# Mutating a nanobody against a DUF1735 domain-containing protein

The starting design was a nanobody that sat against the strands and neighbouring loops of a DUF1735 domain-containing protein from Sphingobacteriaceae. Every structure and binding outcome described here was computed rather than measured.

Target sequence: MKNLTLILLCIASLGLASCQKDTIINQTTPNRTIVLDVASSAWTLTSDNLTYYTILNVPEIDQFSLDNEAVLVYISYDNGATYLQMPFVYNVDAYSTVISKGKVEIDIQSSDNQATQPIKPTGNVRVKVVLIAAENVT

Starting nanobody: QVQLQESGGGLVQPGGSLRLSCAASGTDDPIVLWGWYRQAPGKERELVASITLAGPTVYAESVEGRFTISRDNVKNTLYLQMNSLKPEDTAMYYCRDDDKGSWGQGTQVTVSS

The predicted pose of the binder on its target:
Amino acid sequence: MKNLTLILLCIASLGLASCQKDTIINQTTPNRTIVLDVASSAWTLTSDNLTYYTILNVPEIDQFSLDNEAVLVYISYDNGATYLQMPFVYNVDAYSTVISKGKVEIDIQSSDNQATQPIKPTGNVRVKVVLIAAENVT
Amino acid sequence: QVQLQESGGGLVQPGGSLRLSCAASGTDDPIVLWGWYRQAPGKERELVASITLAGPTVYAESVEGRFTISRDNVKNTLYLQMNSLKPEDTAMYYCRDDDKGSWGQGTQVTVSS
Repeated sequence: MKNLTLILLCIASLGLASCQKDTIINQTTPNRTIVLDVASSAWTLTSDNLTYYTILNVPEIDQFSLDNEAVLVYISYDNGATYLQMPFVYNVDAYSTVISKGKVEIDIQSSDNQATQPIKPTGNVRVKVVLIAAENVT
Repeated sequence: QVQLQESGGGLVQPGGSLRLSCAASGTDDPIVLWGWYRQAPGKERELVASITLAGPTVYAESVEGRFTISRDNVKNTLYLQMNSLKPEDTAMYYCRDDDKGSWGQGTQVTVSS
């Protein structure tokens, strides 16, 4: 009886562990935030003087992200206290983005039909990239 | 591993024109920063022009106004239209994927009377 009682207690404890394994864990792709600091010197002026651009490394943007996720880009002039969502116009300068595998290009161009040279950030700016997961229902 | 193949070099008289092409293969990904470089005998390789995926361009001062870089993302091909060629433009011309660091084999441009 002692050996049978011990065996039944061991079986019961395994059953309780199995019941705990029935907990459903939803495995979803979390939304991801990537924060980059961009020095004033990282902006390149085109030879026609009409565009400042920078190309940022964001290795989290893979082909799956390009096909299935929203990529939102924000810039802060005040070390993350406030953010502007791209695209936007600040004074006459338009900020826009091009997203590709592992890269974010930010372009600054005058919104006056590109009649004037845009003004690049004079100090460090903080760029926030947010990857928004979505279910592809197509 | 992108593979780059230049073409269109040759011998031309001063004031002439050439159009260089660089075909990219071995990847479906667009080249985010694509450039033409040149190397004259006894000199270091120098940037001639570059273009981003979105279209912004940079030129060396010595070629600005005479050369035009362009790209065709459907054909995955980079171009350099070279006008008003000078003897000092004589060099081996290379295309480069500036993001991946890949080089083509080069095409010779010779400007002489």

Residues are numbered sequentially along each chain, not by an antibody scheme. In the binder's CDR2 loop, Thr52 lay against target Tyr53 and Ile55 and hydrogen-bonded to target Glu105, while binder Thr57 and Tyr59 bonded through their backbones to target Ser47. Binder Asp29 in CDR1 and Asp99 in CDR3 formed salt bridges with target Lys101 and Lys103, respectively.

## Step 1: aspartate 29 to valine

This CDR1 mutation was expected to reduce affinity sharply. Valine could not supply the charge that had paired with target Lys101, a plausible reason why no reliable complex emerged.

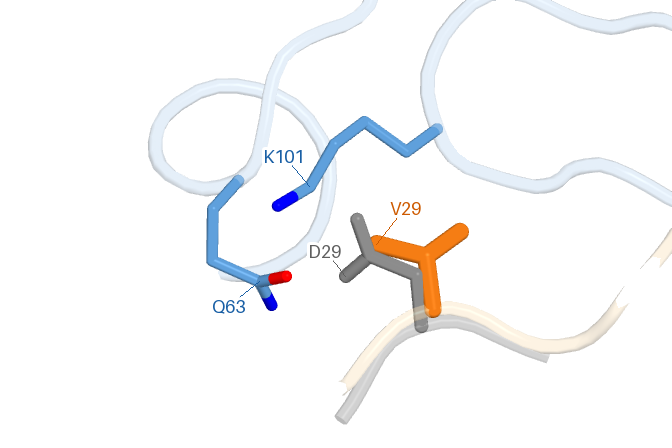
Aspartate 29 to valine, with the old side chain gray, the new one orange, and target Gln63 and Lys101 blue. Here and below, any dashes link polar atoms that lie close in one sampled model; the discussion ignores those that don't recur across predictions.

## Step 2: leucine 53 to arginine, proline 56 to tyrosine, tyrosine 59 to asparagine

Together, these CDR2 mutations were expected to reduce affinity greatly. Binder Pro56 had rested against target Thr51 and Tyr53, and binder Tyr59 against target Ser47, whereas the leucine made only glancing contact. The variant's placement was uncertain, and no single mutation could be blamed.

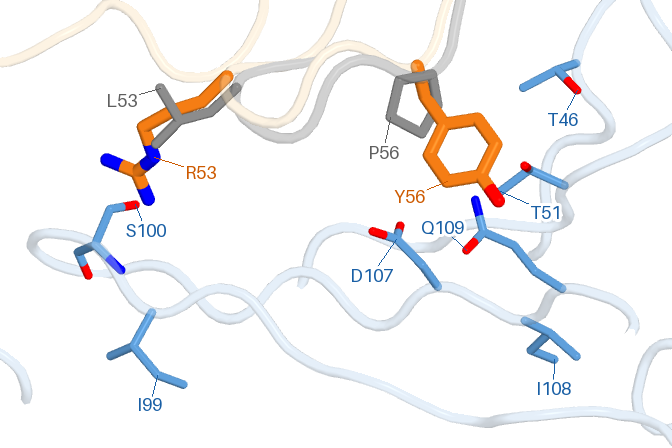
Proline 56 to tyrosine and leucine 53 to arginine, overlaid on the earlier pose near target Thr51, Ser100 and Asp107.

## Step 3: serine 50 to valine, alanine 54 to leucine, valine 58 to isoleucine

A large reduction in affinity was expected from this combination. Of these CDR2 residues, only Ala54 had made close contact, with target Val98. All three side chains grew, suggesting crowding, but there was no dependable model to confirm it.

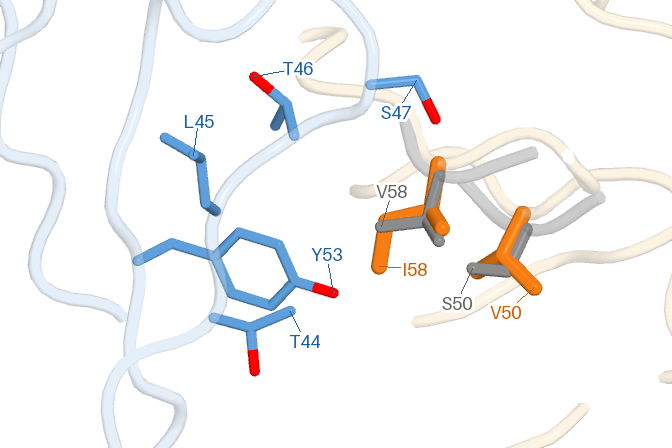
Valine 58 to isoleucine and serine 50 to valine, beside target Thr44 through Ser47 and Tyr53.

## Step 4: alanine 54 to aspartate, valine 58 to threonine

The pair was expected to reduce affinity substantially, and left the binding mode unresolved. Aspartate may have been repelled by nearby target Glu105 and Asp107, although its effect was not separated from the threonine's.

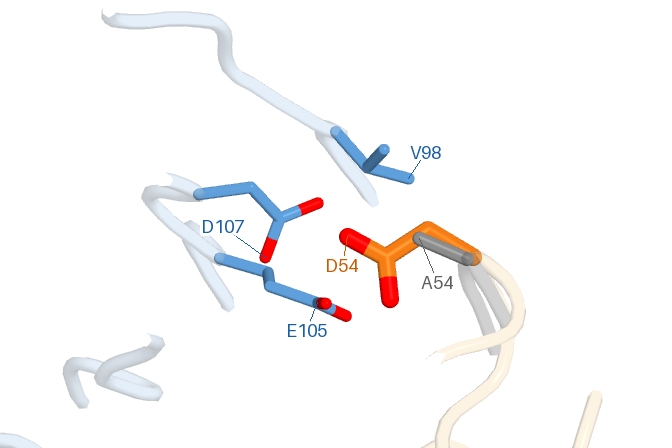
Alanine 54 to aspartate, overlaid on the earlier pose near target Val98, Glu105 and Asp107.

## Step 5: serine 50 to aspartate, aspartate 99 to asparagine

These mutations were expected to reduce affinity severely. One put a charge near target Tyr53, and the other removed the charge facing target Lys103. Either could explain why the nanobody was no longer placed reliably.

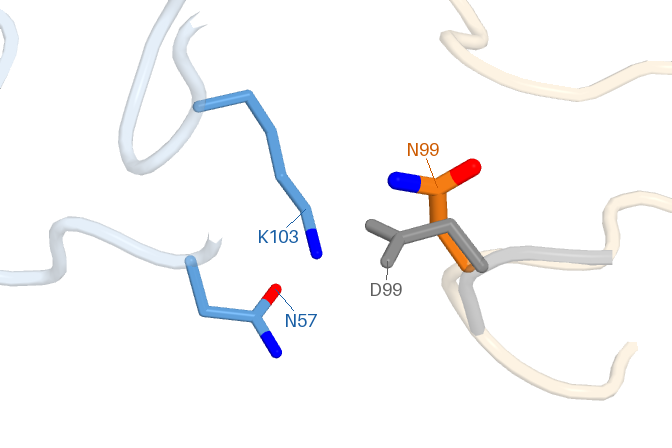
Aspartate 99 to asparagine, overlaid on the earlier pose near target Asn57 and Lys103.

## Step 6: valine 32 to glutamine, threonine 52 to tyrosine, valine 58 to glutamine

This set was expected to reduce affinity greatly. Binder Val32 had leaned on target Lys103, and binder Thr52 had bonded to target Glu105. Tyrosine may have been too large for the threonine's site, but no trustworthy arrangement emerged to show the cause.

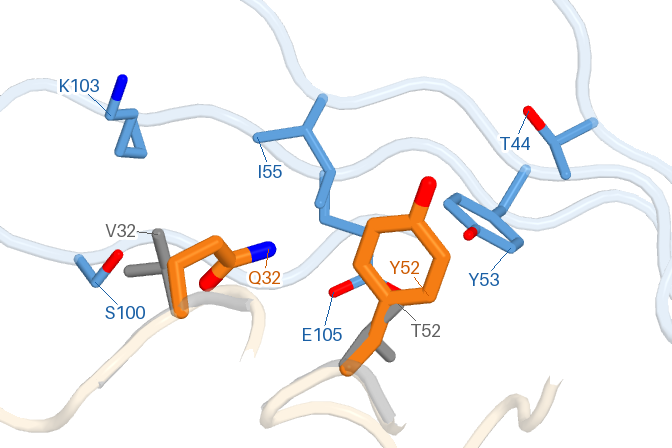
Threonine 52 to tyrosine and valine 32 to glutamine, overlaid on the earlier pose near target Tyr53, Lys103 and Glu105.

## Step 7: threonine 57 to glutamate

Affinity was expected to stay about the same, and the mutation was not kept. The hydrogen bond to target Ser47 joined backbone to backbone and persisted, which probably explained the tolerance for a different side chain.

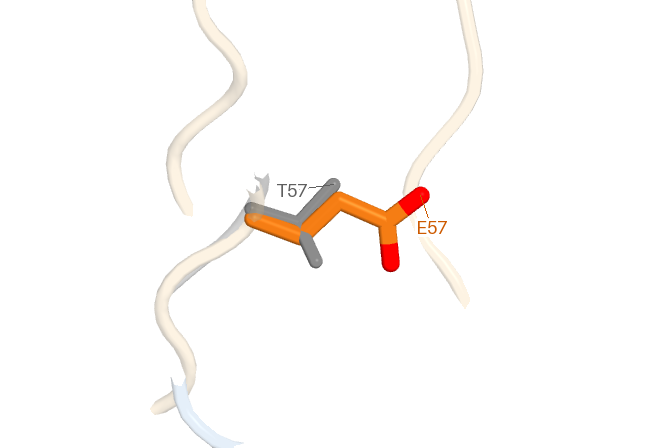
Threonine 57 to glutamate, with no target residue close enough to be drawn.

## Step 8: alanine 54 to arginine

Arginine here was expected to reduce affinity sharply, and gave no credible complex. Although its charge might have suited target Glu105 and Asp107, the result suggested little room where alanine had met target Val98.

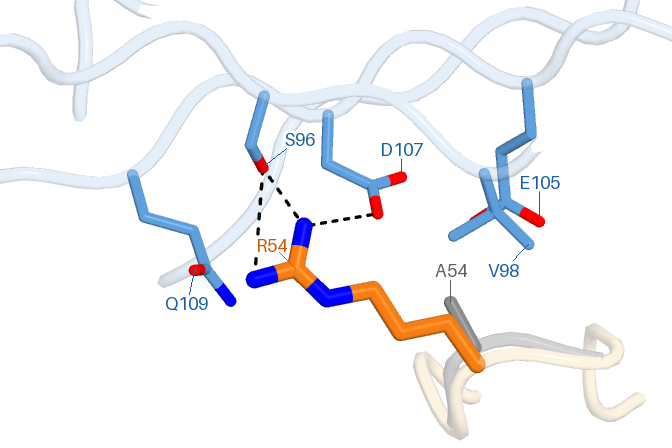
Alanine 54 to arginine, beside target Val98, Glu105 and Asp107.

## Step 9: proline 56 to arginine

This mutation was expected to enhance affinity, and the variant became the running best. Arginine kept proline's contacts with target Thr51 and Tyr53 and added salt bridges to target Glu105 and Asp107, the likely source of the gain. Meanwhile, contact with target Ile55 passed from binder Thr52 to binder Val32.

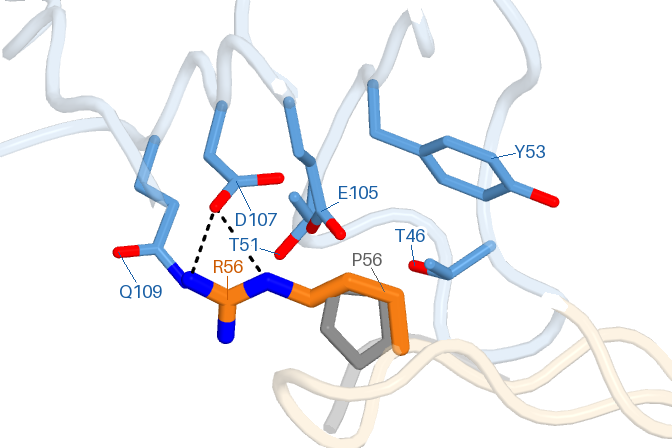
Proline 56 to arginine, beside target Thr51, Tyr53, Glu105 and Asp107.

## Step 10: valine 32 to glutamine, alanine 54 to histidine, tyrosine 59 to asparagine

Relative to the new running best, these mutations were expected to reduce affinity substantially. More polar side chains replaced those lying against target Lys103, Val98 and Ser47. The modelled complex was too uncertain to reveal which mattered.

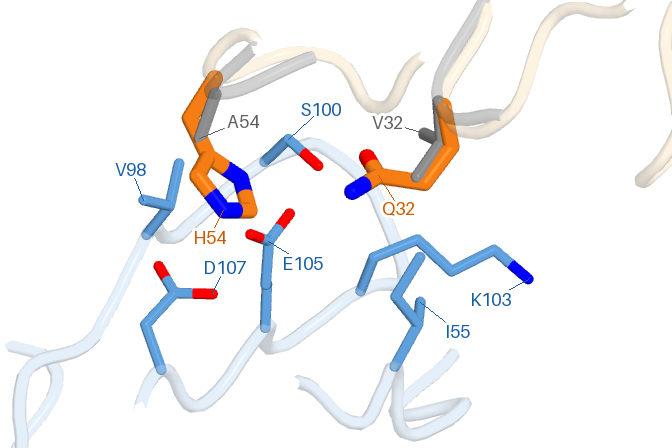
Valine 32 to glutamine and alanine 54 to histidine, overlaid on the earlier pose near target Ile55, Val98 and Lys103.

## Step 11: leucine 53 to arginine, arginine 56 to methionine

A steep reduction in affinity was expected, and the nanobody found no settled position. Methionine could not keep the salt bridges to target Glu105 and Asp107. Binder Arg53, also present in step 2, was another suspect but was never tested alone.

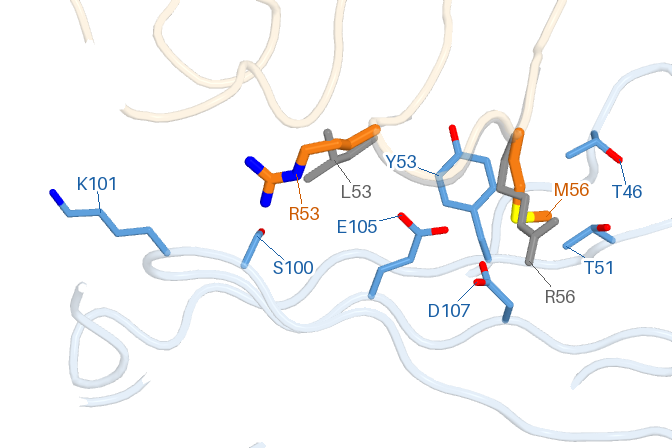
Arginine 56 to methionine and leucine 53 to arginine, overlaid on the earlier pose near target Ser100, Glu105 and Asp107.

## Step 12: arginine 56 to glycine, threonine 57 to lysine

The two mutations were expected to enhance affinity, and both were carried forward. Glycine gave up the arginine's salt bridges and only grazed target Thr46, while lysine kept the backbone bond to target Ser47. Binder Leu53 settled against target Val98, but binder Val32 and Thr52 lost their close fit with target Ile55 and Glu105, respectively. These contacts did not readily explain the gain. Glycine's flexibility may have let CDR2 sit better, although the lysine could also have contributed.

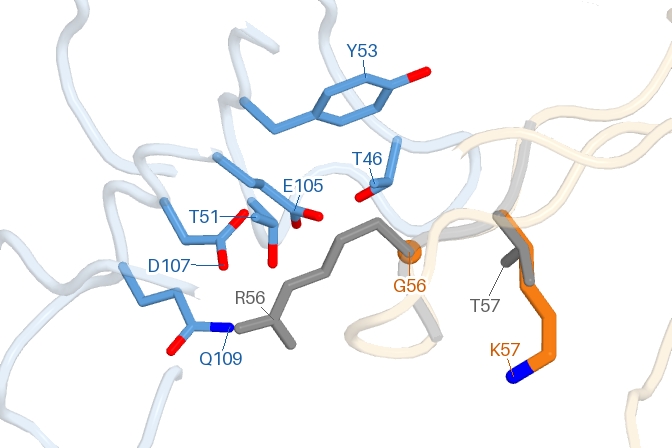
Arginine 56 to glycine and threonine 57 to lysine, with target Thr46, Tyr53, Glu105 and Asp107.

## Step 13: leucine 33 to threonine, alanine 54 to phenylalanine

This pair was expected to reduce affinity greatly. Both original residues had only light contacts by this stage, as did the new threonine. Phenylalanine spread across target Thr51, Tyr53, Glu105 and Asp107, and binder Val32 regained target Ile55. However, binder Thr52 lost its hydrogen bond to target Glu105, and binder Leu53 its fit against target Val98, suggesting that the ring displaced more valuable interactions.

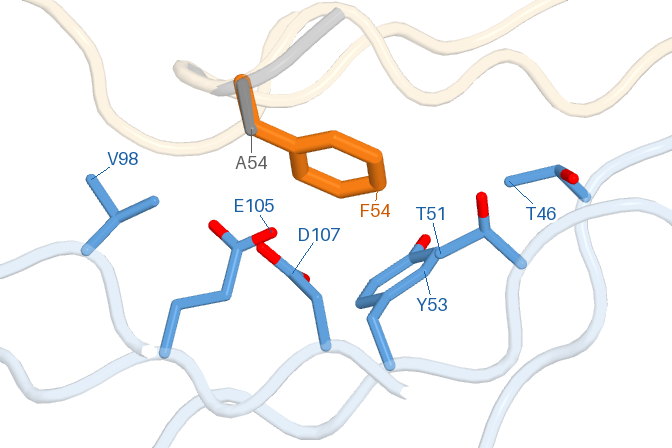
Alanine 54 to phenylalanine, beside target Tyr53, Val98, Glu105 and Asp107.

## Step 14: valine 32 to proline, leucine 53 to isoleucine, valine 58 to asparagine

Enhanced affinity was expected from this combination, which became the running best. Proline retained the contact with target Lys103. Isoleucine stayed against target Val98 and gained a hydrogen bond from its backbone to target Glu105. Where binder Val58 had only skimmed a target loop, asparagine bonded to the backbone of that loop's Leu45 and rested against its Thr46. The new bonds plausibly helped, though no mutation was isolated.

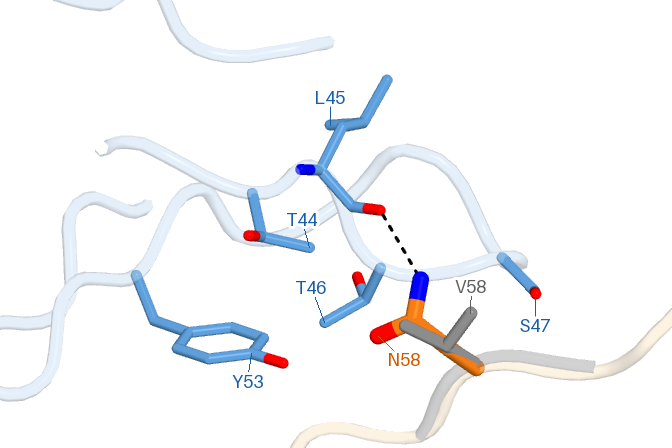
Valine 58 to asparagine, beside target Leu45, Thr46 and Ser47.

## Step 15: aspartate 99 to glutamate

Lengthening this CDR3 side chain was expected to reduce affinity. Glutamate kept the salt bridge to target Lys103 and also lay against that residue, so the contacts left the loss unexplained.

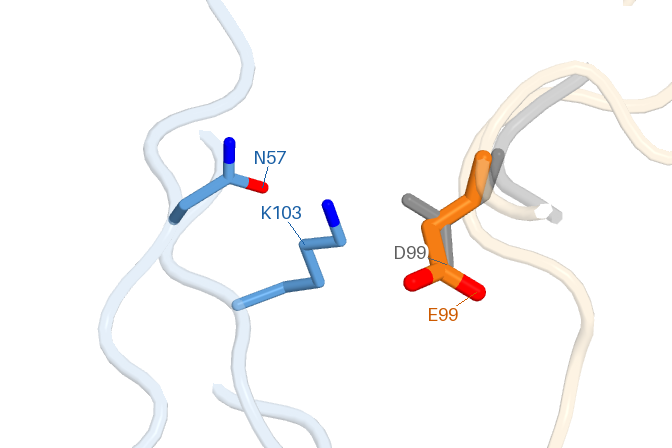
Aspartate 99 to glutamate, beside target Asn57 and Lys103.

## Step 16: aspartate 29 to tryptophan

The mutation was expected to reduce affinity. Tryptophan remained against target Lys101 but formed no salt bridge. Together with the valine of step 1, this suggested that nonpolar contact could not replace the charge.

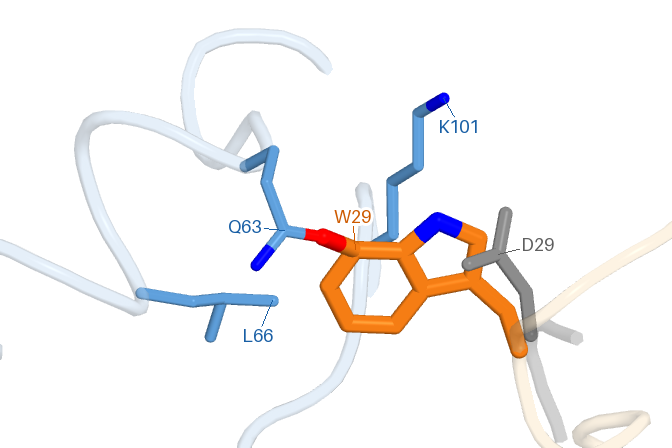
Aspartate 29 to tryptophan, beside target Gln63, Leu66 and Lys101.

## Step 17: alanine 54 to leucine

Tested alone, this mutation was expected to reduce affinity. Leucine pressed against target Val98, which alanine had only brushed in the running best, but binder Ile53 lost that same contact. The neighbours appeared to compete for one hydrophobic spot.

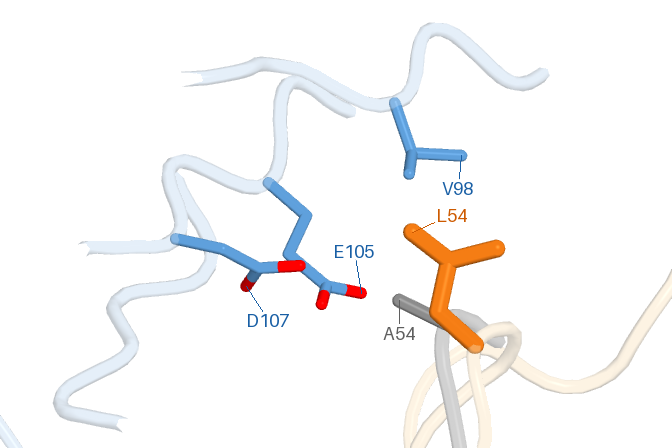
Alanine 54 to leucine, beside target Val98, Glu105 and Asp107.

## Step 18: proline 32 to phenylalanine

A large reduction in affinity was expected, with no reliable binding geometry. Proline had fitted against target Lys103, and phenylalanine may have been too bulky there or altered the shape of CDR1.

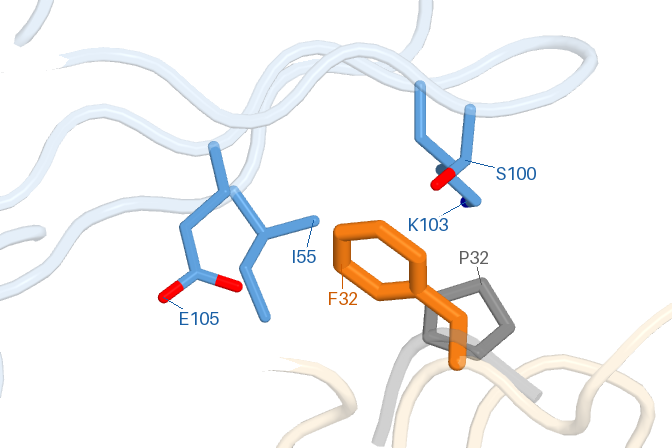
Proline 32 to phenylalanine, beside target Ile55, Lys103 and Glu105.

## The final design and what the predictions favored

The design from step 14 was the best overall and was expected to have greatly enhanced affinity relative to the start. Its interface was confidently predicted, and its new residues were Pro32, Ile53, Gly56, Lys57 and Asn58.

Final nanobody: QVQLQESGGGLVQPGGSLRLSCAASGTDDPIPLWGWYRQAPGKERELVASITIAGGKNYAESVEGRFTISRDNVKNTLYLQMNSLKPEDTAMYYCRDDDKGSWGQGTQVTVSS

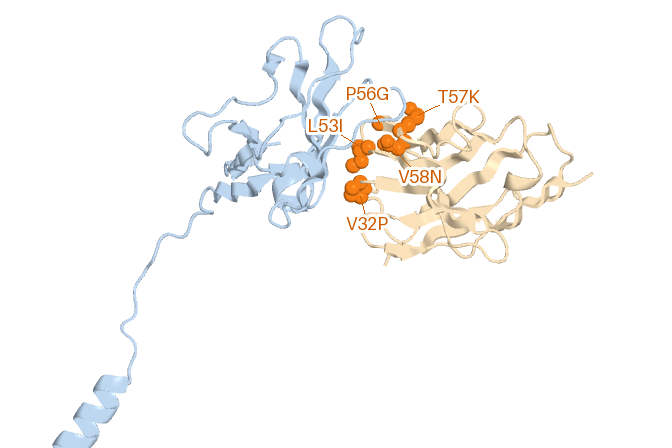
The final complex, with the target pale blue, the binder pale orange and side chains that differ from the start as orange spheres.

The predictions favored an interface carried by CDR2. Against the target's strands, they favored a small hydrogen-bond donor, binder Thr52, at target Tyr53 and Glu105, and an aliphatic residue, binder Ile53, on target Val98. Along the target's loop, they favored the amide of binder Asn58 beside the backbone bonds of binder residues 57 and 59. Position 57 accepted varied side chains, and glycine at 56, paired with lysine at 57, outperformed a salt-bridging arginine.

Outside CDR2, the predictions favored aspartates at binder positions 29 and 99, facing target Lys101 and Lys103, and compact proline or valine at binder position 32. They disfavored removing the charge at 29, lengthening the acid at 99, placing phenylalanine at 32, and enlarging binder Ala54, where every replacement, alone or in combination, was expected to reduce affinity.